Designing a minibinder for a Trm112 family protein

The starting design is a 91-residue minibinder that lays its first and third helices against its target, a Trm112 family protein from Planctomycetota. All structures and binding effects here come from computation rather than experiment.

Target sequence: MTHRKTNPLQRVIDLELLQLLCCPVDRSPLHEAGPDLLNAINEAIQKNALYTLSGRPVQKQVHGVLVRRDNSVGYLIHDFIPALIGEEGVDLAPFERVSLS

Starting binder sequence: NNEGLSESEKKEIRETVKKALRLLNKTQKLLKKQAKKHGYEKEFKKLAKKAEKIRKEIKNASEPSKRHIDILRDIIQEMFKMLIFLKRFDQ

Computed backbone of the complex, before any changes:
Amino acid sequence: MTHRKTNPLQRVIDLELLQLLCCPVDRSPLHEAGPDLLNAINEAIQKNALYTLSGRPVQKQVHGVLVRRDNSVGYLIHDFIPALIGEEGVDLAPFERVSLS
Amino acid sequence: NNEGLSESEKKEIRETVKKALRLLNKTQKLLKKQAKKHGYEKEFKKLAKKAEKIRKEIKNASEPSKRHIDILRDIIQEMFKMLIFLKRFDQ
Repeated sequence: MTHRKTNPLQRVIDLELLQLLCCPVDRSPLHEAGPDLLNAINEAIQKNALYTLSGRPVQKQVHGVLVRRDNSVGYLIHDFIPALIGEEGVDLAPFERVSLS
Repeated sequence: NNEGLSESEKKEIRETVKKALRLLNKTQKLLKKQAKKHGYEKEFKKLAKKAEKIRKEIKNASEPSKRHIDILRDIIQEMFKMLIFLKRFDQ
């Protein structure tokens, strides 16, 4: 039997600290994606259906997503480091209705 | 300059600067390790100098301001950019 613990530190960045981060393109505020959006994004990654704005396929599961205030762009968090670079963003239009379903 | 701000607004700025300094400390420690690991200490030291300059400015100010927050945010986001770059050397 393993004694592997659920790691309560899956999020390295404290929620309060996320209020400091801005979109690297237009400096709009960012907020962390809720669990439904995060799950939908990870499902799209699993299916090889998620691409960065530069057209690069996203191949790794994410620990979180920082969502721009207008809900149009997300910035992925891998290994607890947010990819705050414009071309590394992802278009969130395909996920617009996730929180409603 | 904080002239004309309410006490509530000044308190919010002070809290935000504290949070930004905590994030800067965490990000800078991680970046220092990665930069040393991959031979980019010179580039790290340039960012570390910017970080030390703003820490001194905040320490010497009677009150922190929104300008301090903007400078801290810019430095932190530069550090994340360098972290993303350095991460590509980890295989």

The binder's first helix rests on target L17, L21 and I81. Along its third helix, R73 and Q77 hydrogen-bond to the target backbone, F80 and I84 cover nonpolar surface, and D74 and K87 form salt bridges with target R27 and D79, respectively. Each round mutates the parent, meaning the best binder so far, and is judged against it.

Problem: What does L23Q, in the first helix, do to binding?

Solution: L23Q is predicted to bind more tightly and becomes the parent. Leucine lies against target L17 and L21. Glutamine gives up L21, rests on target E16, L17 and L20, and hydrogen-bonds to D14 and E16. Its amide seems to suit this border between acidic and nonpolar surface.

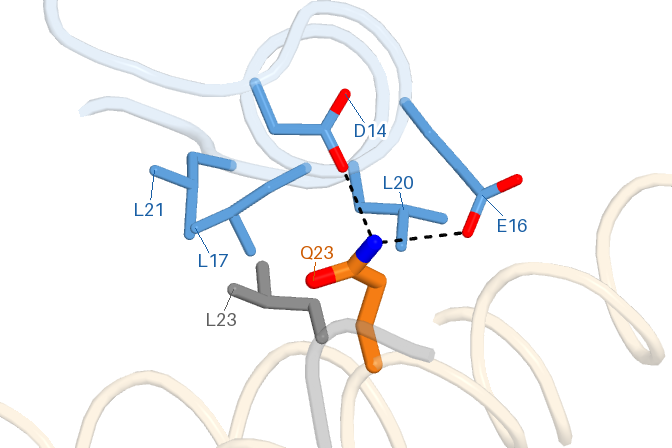
L23Q, with the old side chain in gray, the new one in orange, and target D14, E16, L17, L20 and L21 in blue. These views use one predicted model apiece and draw its polar contacts as dashes; the text goes by what most predictions agree on, which may be fewer bonds.

Problem: How does K81I, in the third helix, fare?

Solution: K81I is expected to hurt badly. Either side chain touches target I85, while binder Q23 loses its hydrogen bonds to target D14 and E16. The local contacts do not explain that distant change.

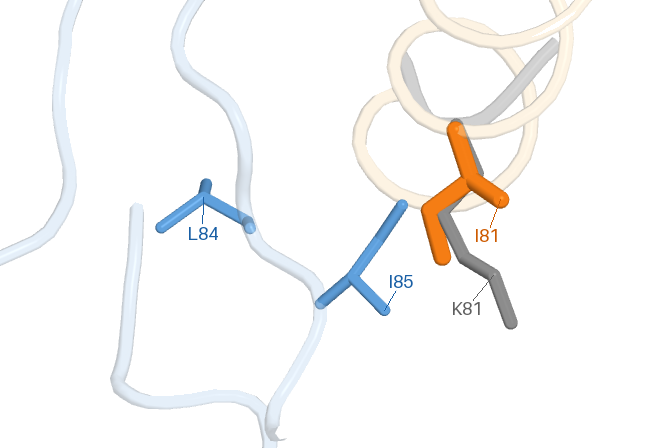
K81I beside target L84 and I85.

Problem: What follows from Q23V in the first helix?

Solution: Q23V is predicted to bind far more weakly. Valine keeps only the contact with target L17, losing E16, L20 and the hydrogen bonds. It has no polar tip, and its branching near the backbone may also suit the helix poorly.

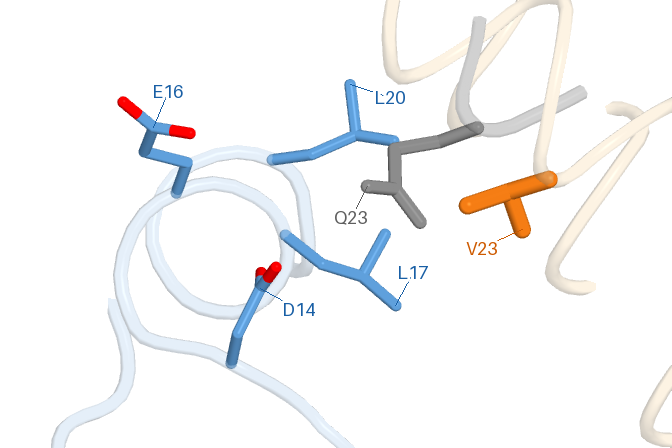
Q23V near target D14, E16, L17 and L20.

Problem: How does the complex respond to F80I in the third helix?

Solution: F80I is predicted to destabilize it. The phenylalanine ring spans target L17, L21 and P82, whereas isoleucine reaches only P82. This hydrophobic patch apparently calls for size as well as nonpolar character.

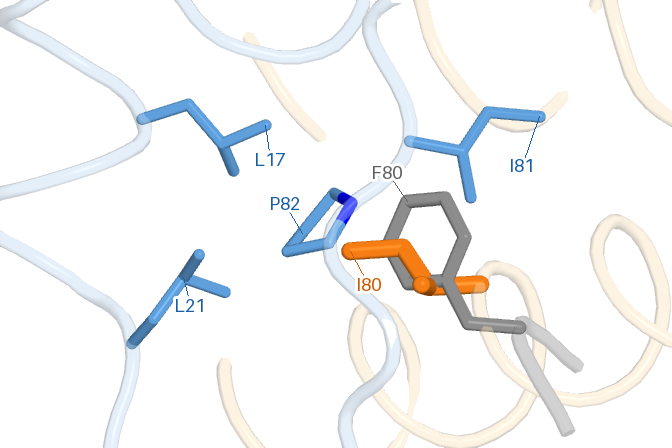
F80I with target L17, L21, I81 and P82.

Problem: What is the effect of Q77I, midway along the third helix?

Solution: Q77I is predicted to be very harmful. Glutamine nestles among target L21, C22 and L84 and hydrogen-bonds to the backbone of C22. The variant cannot be placed reliably, so its contacts are unknown, but an isoleucine side chain cannot supply that bond.

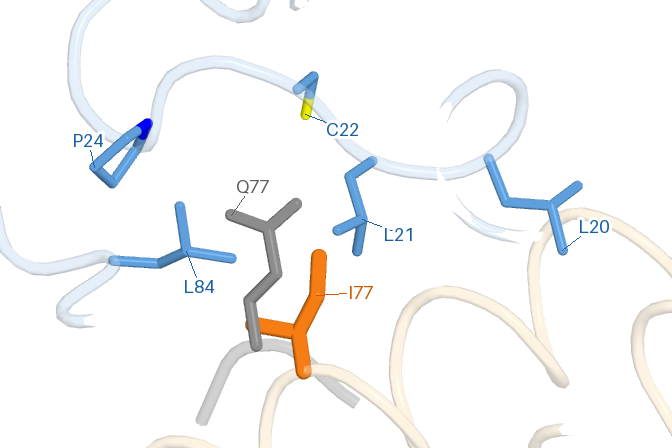
Q77I with target L20, L21, C22, P24 and L84.

Problem: Does Q23A change the predicted binding?

Solution: Q23A is expected to hurt greatly. Alanine only grazes target L17 and L20 and offers no hydrogen bond to D14 or E16. Binder K87 gains contact with target I81, which seems too little to compensate.

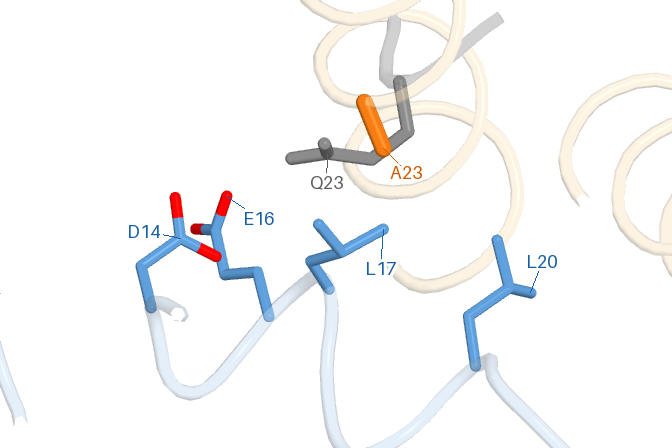
Q23A facing target D14, E16, L17 and L20.

Problem: What happens with I84Y in the third helix?

Solution: I84Y is predicted to stabilize the complex, so the parent now carries L23Q+I84Y. Isoleucine touches target I81 and A83. Tyrosine leaves I81, lies along target A83, I85 and E88, and hydrogen-bonds to E88, while binder K87 picks up target I81. The gain plausibly comes from a ring that covers nonpolar surface and delivers a hydroxyl to the carboxylate beyond.

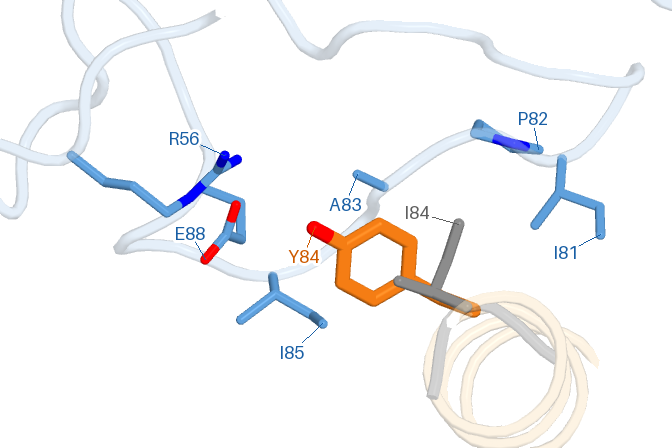
I84Y among target R56, I81, P82, A83, I85 and E88.

Problem: How does Q77N compare with the parent?

Solution: Q77N is predicted to bind more weakly. Asparagine keeps the hydrogen bond to the backbone of target C22, adds another to that of L20, and still touches L21. However, it no longer fits closely against target C22 and L84, and binder R73 also loses C22. Glutamine's extra length therefore appears to matter alongside its amide.

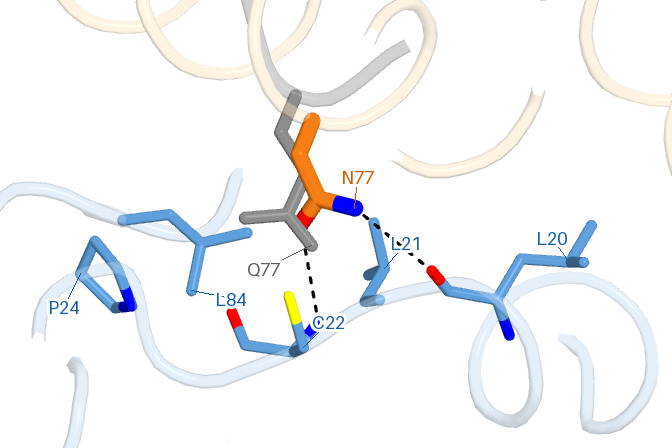
Q77N beside target L20, L21, C22, P24 and L84.

Problem: What does K87P, late in the third helix, do?

Solution: K87P is predicted to destabilize the complex severely. Lysine leans on target D79 and I81, and the variant yields no trustworthy binding arrangement. Proline lacks the backbone hydrogen that helices rely on, so it may distort this segment as well as removing lysine's reach.

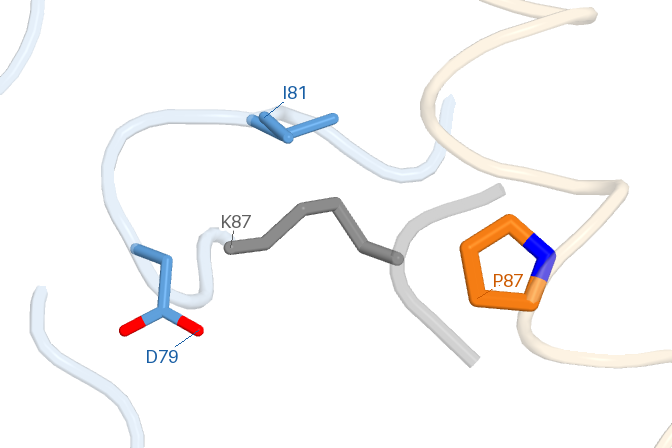
K87P laid onto the parent's pose, near target D79 and I81.

Problem: How does Q23S fare?

Solution: Q23S is predicted to be harmful. Serine touches only target L17 and seems too short to reproduce glutamine's hydrogen bonds to D14 and E16. Binder K26 forms a new salt bridge with target D14, which may explain why the loss is smaller than with alanine or valine.

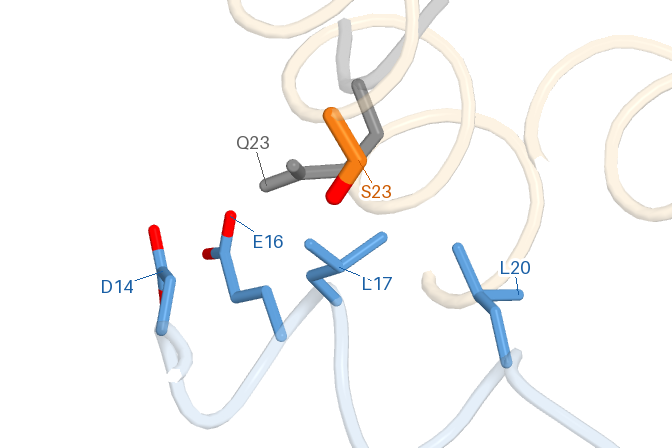
Q23S with target D14, E16, L17 and L20.

Problem: What comes of L30Q, farther along the first helix?

Solution: L30Q is expected to hurt. In this parent the leucine has no lasting contact with the target, and glutamine merely brushes target I81. Meanwhile binder Q23 loses its hold on target D14 and E16. Perhaps leucine helps seat the first helix, though the contacts do not establish this.

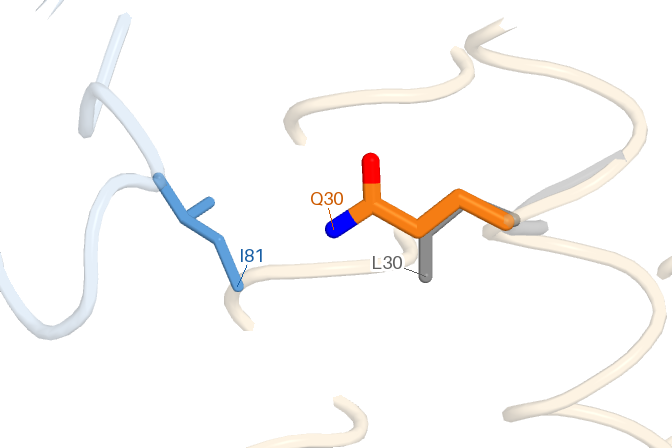
L30Q near target I81.

Problem: What does F80V, in the third helix, do to binding?

Solution: F80V is predicted to bind far more weakly. Like isoleucine, valine keeps target P82 but falls short of L17 and L21. Binder Q23 also loses its hydrogen bond to target D14, and binder Q77 comes away from target L21. Binder R73 no longer sits near the like-charged target R27, but any relief seems too small to compensate. The result fits the idea that this patch needs a large side chain to cover it.

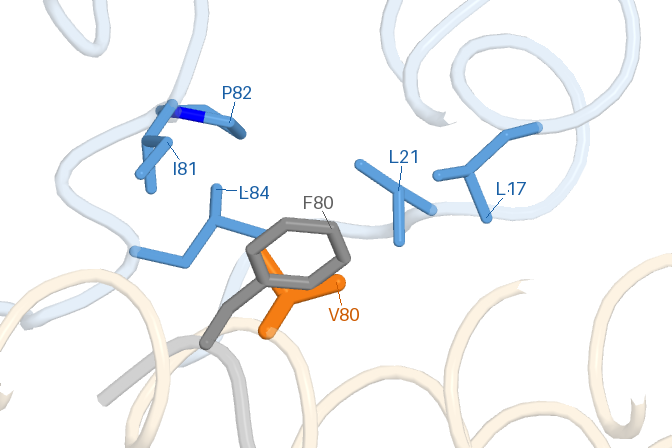
F80V with target L17, L21, I81, P82 and L84.

Problem: What is the effect of S65T, in a binder loop?

Solution: S65T is predicted to be harmless, with binding about the same, and the parent is kept. Neither serine nor threonine steadily engages the target, which fits a conservative swap away from the interface.

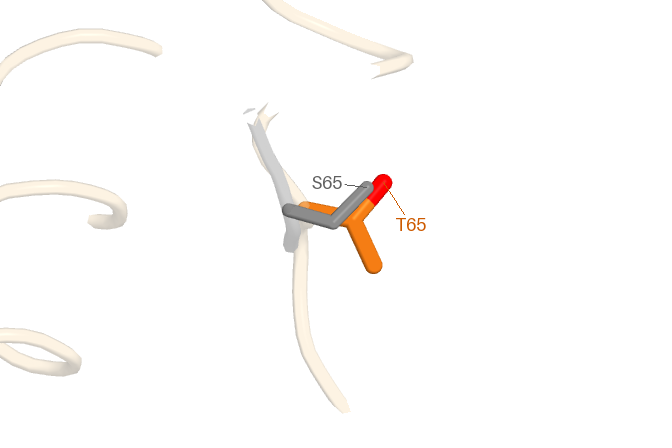
S65T, with no target residue close enough to be drawn.

Problem: How does the complex respond to R73H in the third helix?

Solution: R73H is predicted to destabilize it strongly. Histidine retains arginine's contact and backbone hydrogen bond with target L20 and removes the like-charge pairing with R27, but loses C22. The first helix also seems to shift: binder Q23 lets go of target D14 and E16, while binder K26 and L30 meet target D14 and V12, respectively. Binder F80 gains target I13. Arginine's reach may hold an alignment worth more than these new contacts.

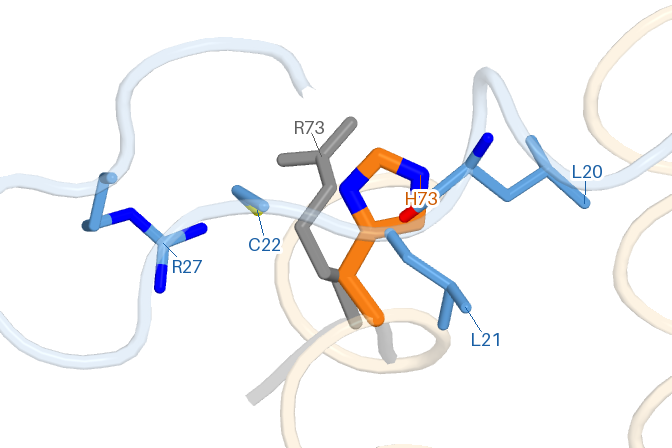
R73H beside target L20, L21, C22 and R27.

Problem: What happens with I76F in the third helix?

Solution: I76F is predicted to bind much more weakly. Isoleucine only skims target L17 and L21, and the variant has no dependable placement on the target. One possibility is that the gap is too narrow for a ring, which would crowd the interface or the binder's own core.

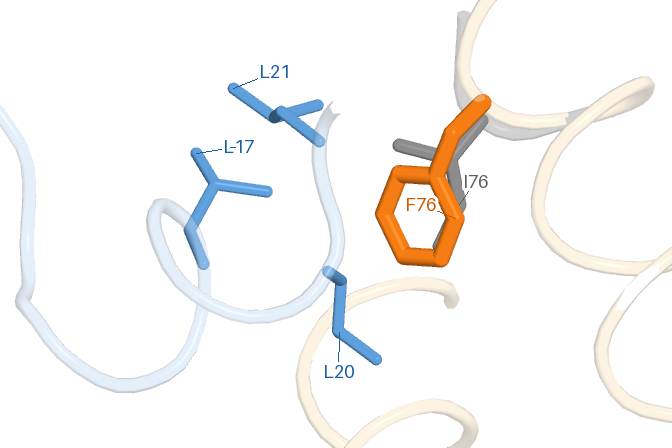
I76F laid onto the parent's pose, near target L17, L20 and L21.

Problem: How does Q23L compare with the parent?

Solution: Q23L is expected to hurt. The restored leucine contacts target L17, L18 and L21 but gives up the hydrogen bonds to D14 and E16. Binder K19 moves from target E16 to L17, binder R73 and I76 settle against target L21, and binder A20 and R73 lose their close fit with target L20. As in the first round, nonpolar contact alone appears to be worth less here than glutamine's mixed interactions.

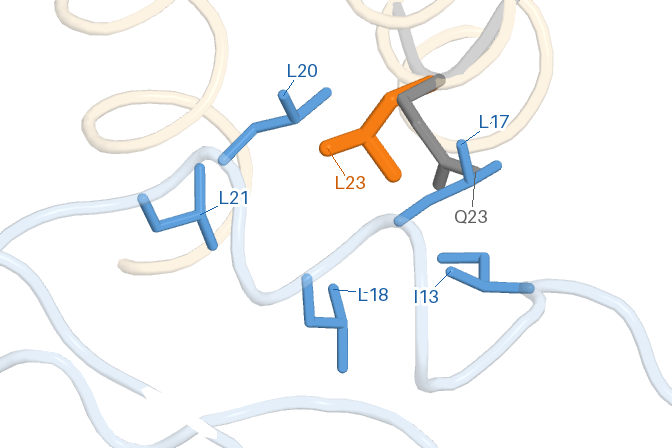
Q23L with the old binder laid onto the new pose, near target I13, L17, L18, L20 and L21.

The best design is L23Q+I84Y. It has a confidently modelled interface and is predicted to bind far more tightly than the starting design.

Final binder sequence: NNEGLSESEKKEIRETVKKALRQLNKTQKLLKKQAKKHGYEKEFKKLAKKAEKIRKEIKNASEPSKRHIDILRDIIQEMFKMLYFLKRFDQ

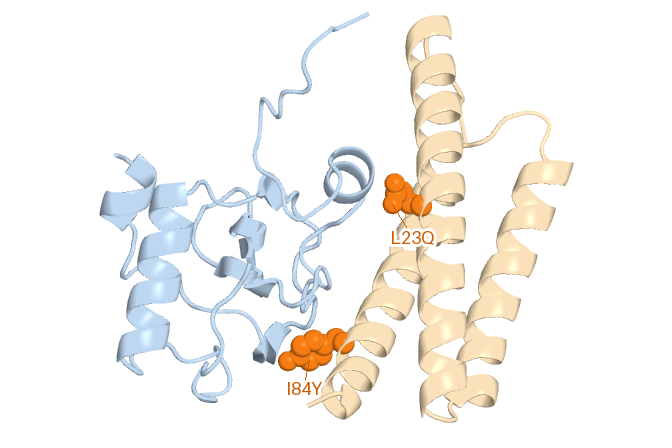
The whole final complex, with the target in pale blue, the binder in pale orange, and the side chains of L23Q+I84Y as orange spheres.

The predictions favor a binder that covers the target's nonpolar surface and reaches the acidic residues at its edges. On the binder, that means glutamine at 23 for target D14 and E16, tyrosine at 84 for target I85 and E88, and a broad phenylalanine ring at 80 across target L17, L21 and P82. They also favor long polar side chains at binder R73 and Q77, which both lie against the target and hydrogen-bond to its backbone, and keeping binder L30, I76, K81 and K87. Binder R22 and D74 add salt bridges to target E16 and R27, though no round tests them. The predictions disfavor shortening the main contact residues, trading their amides for hydrocarbon, placing a bulky ring at binder position 76, and putting proline in the third helix.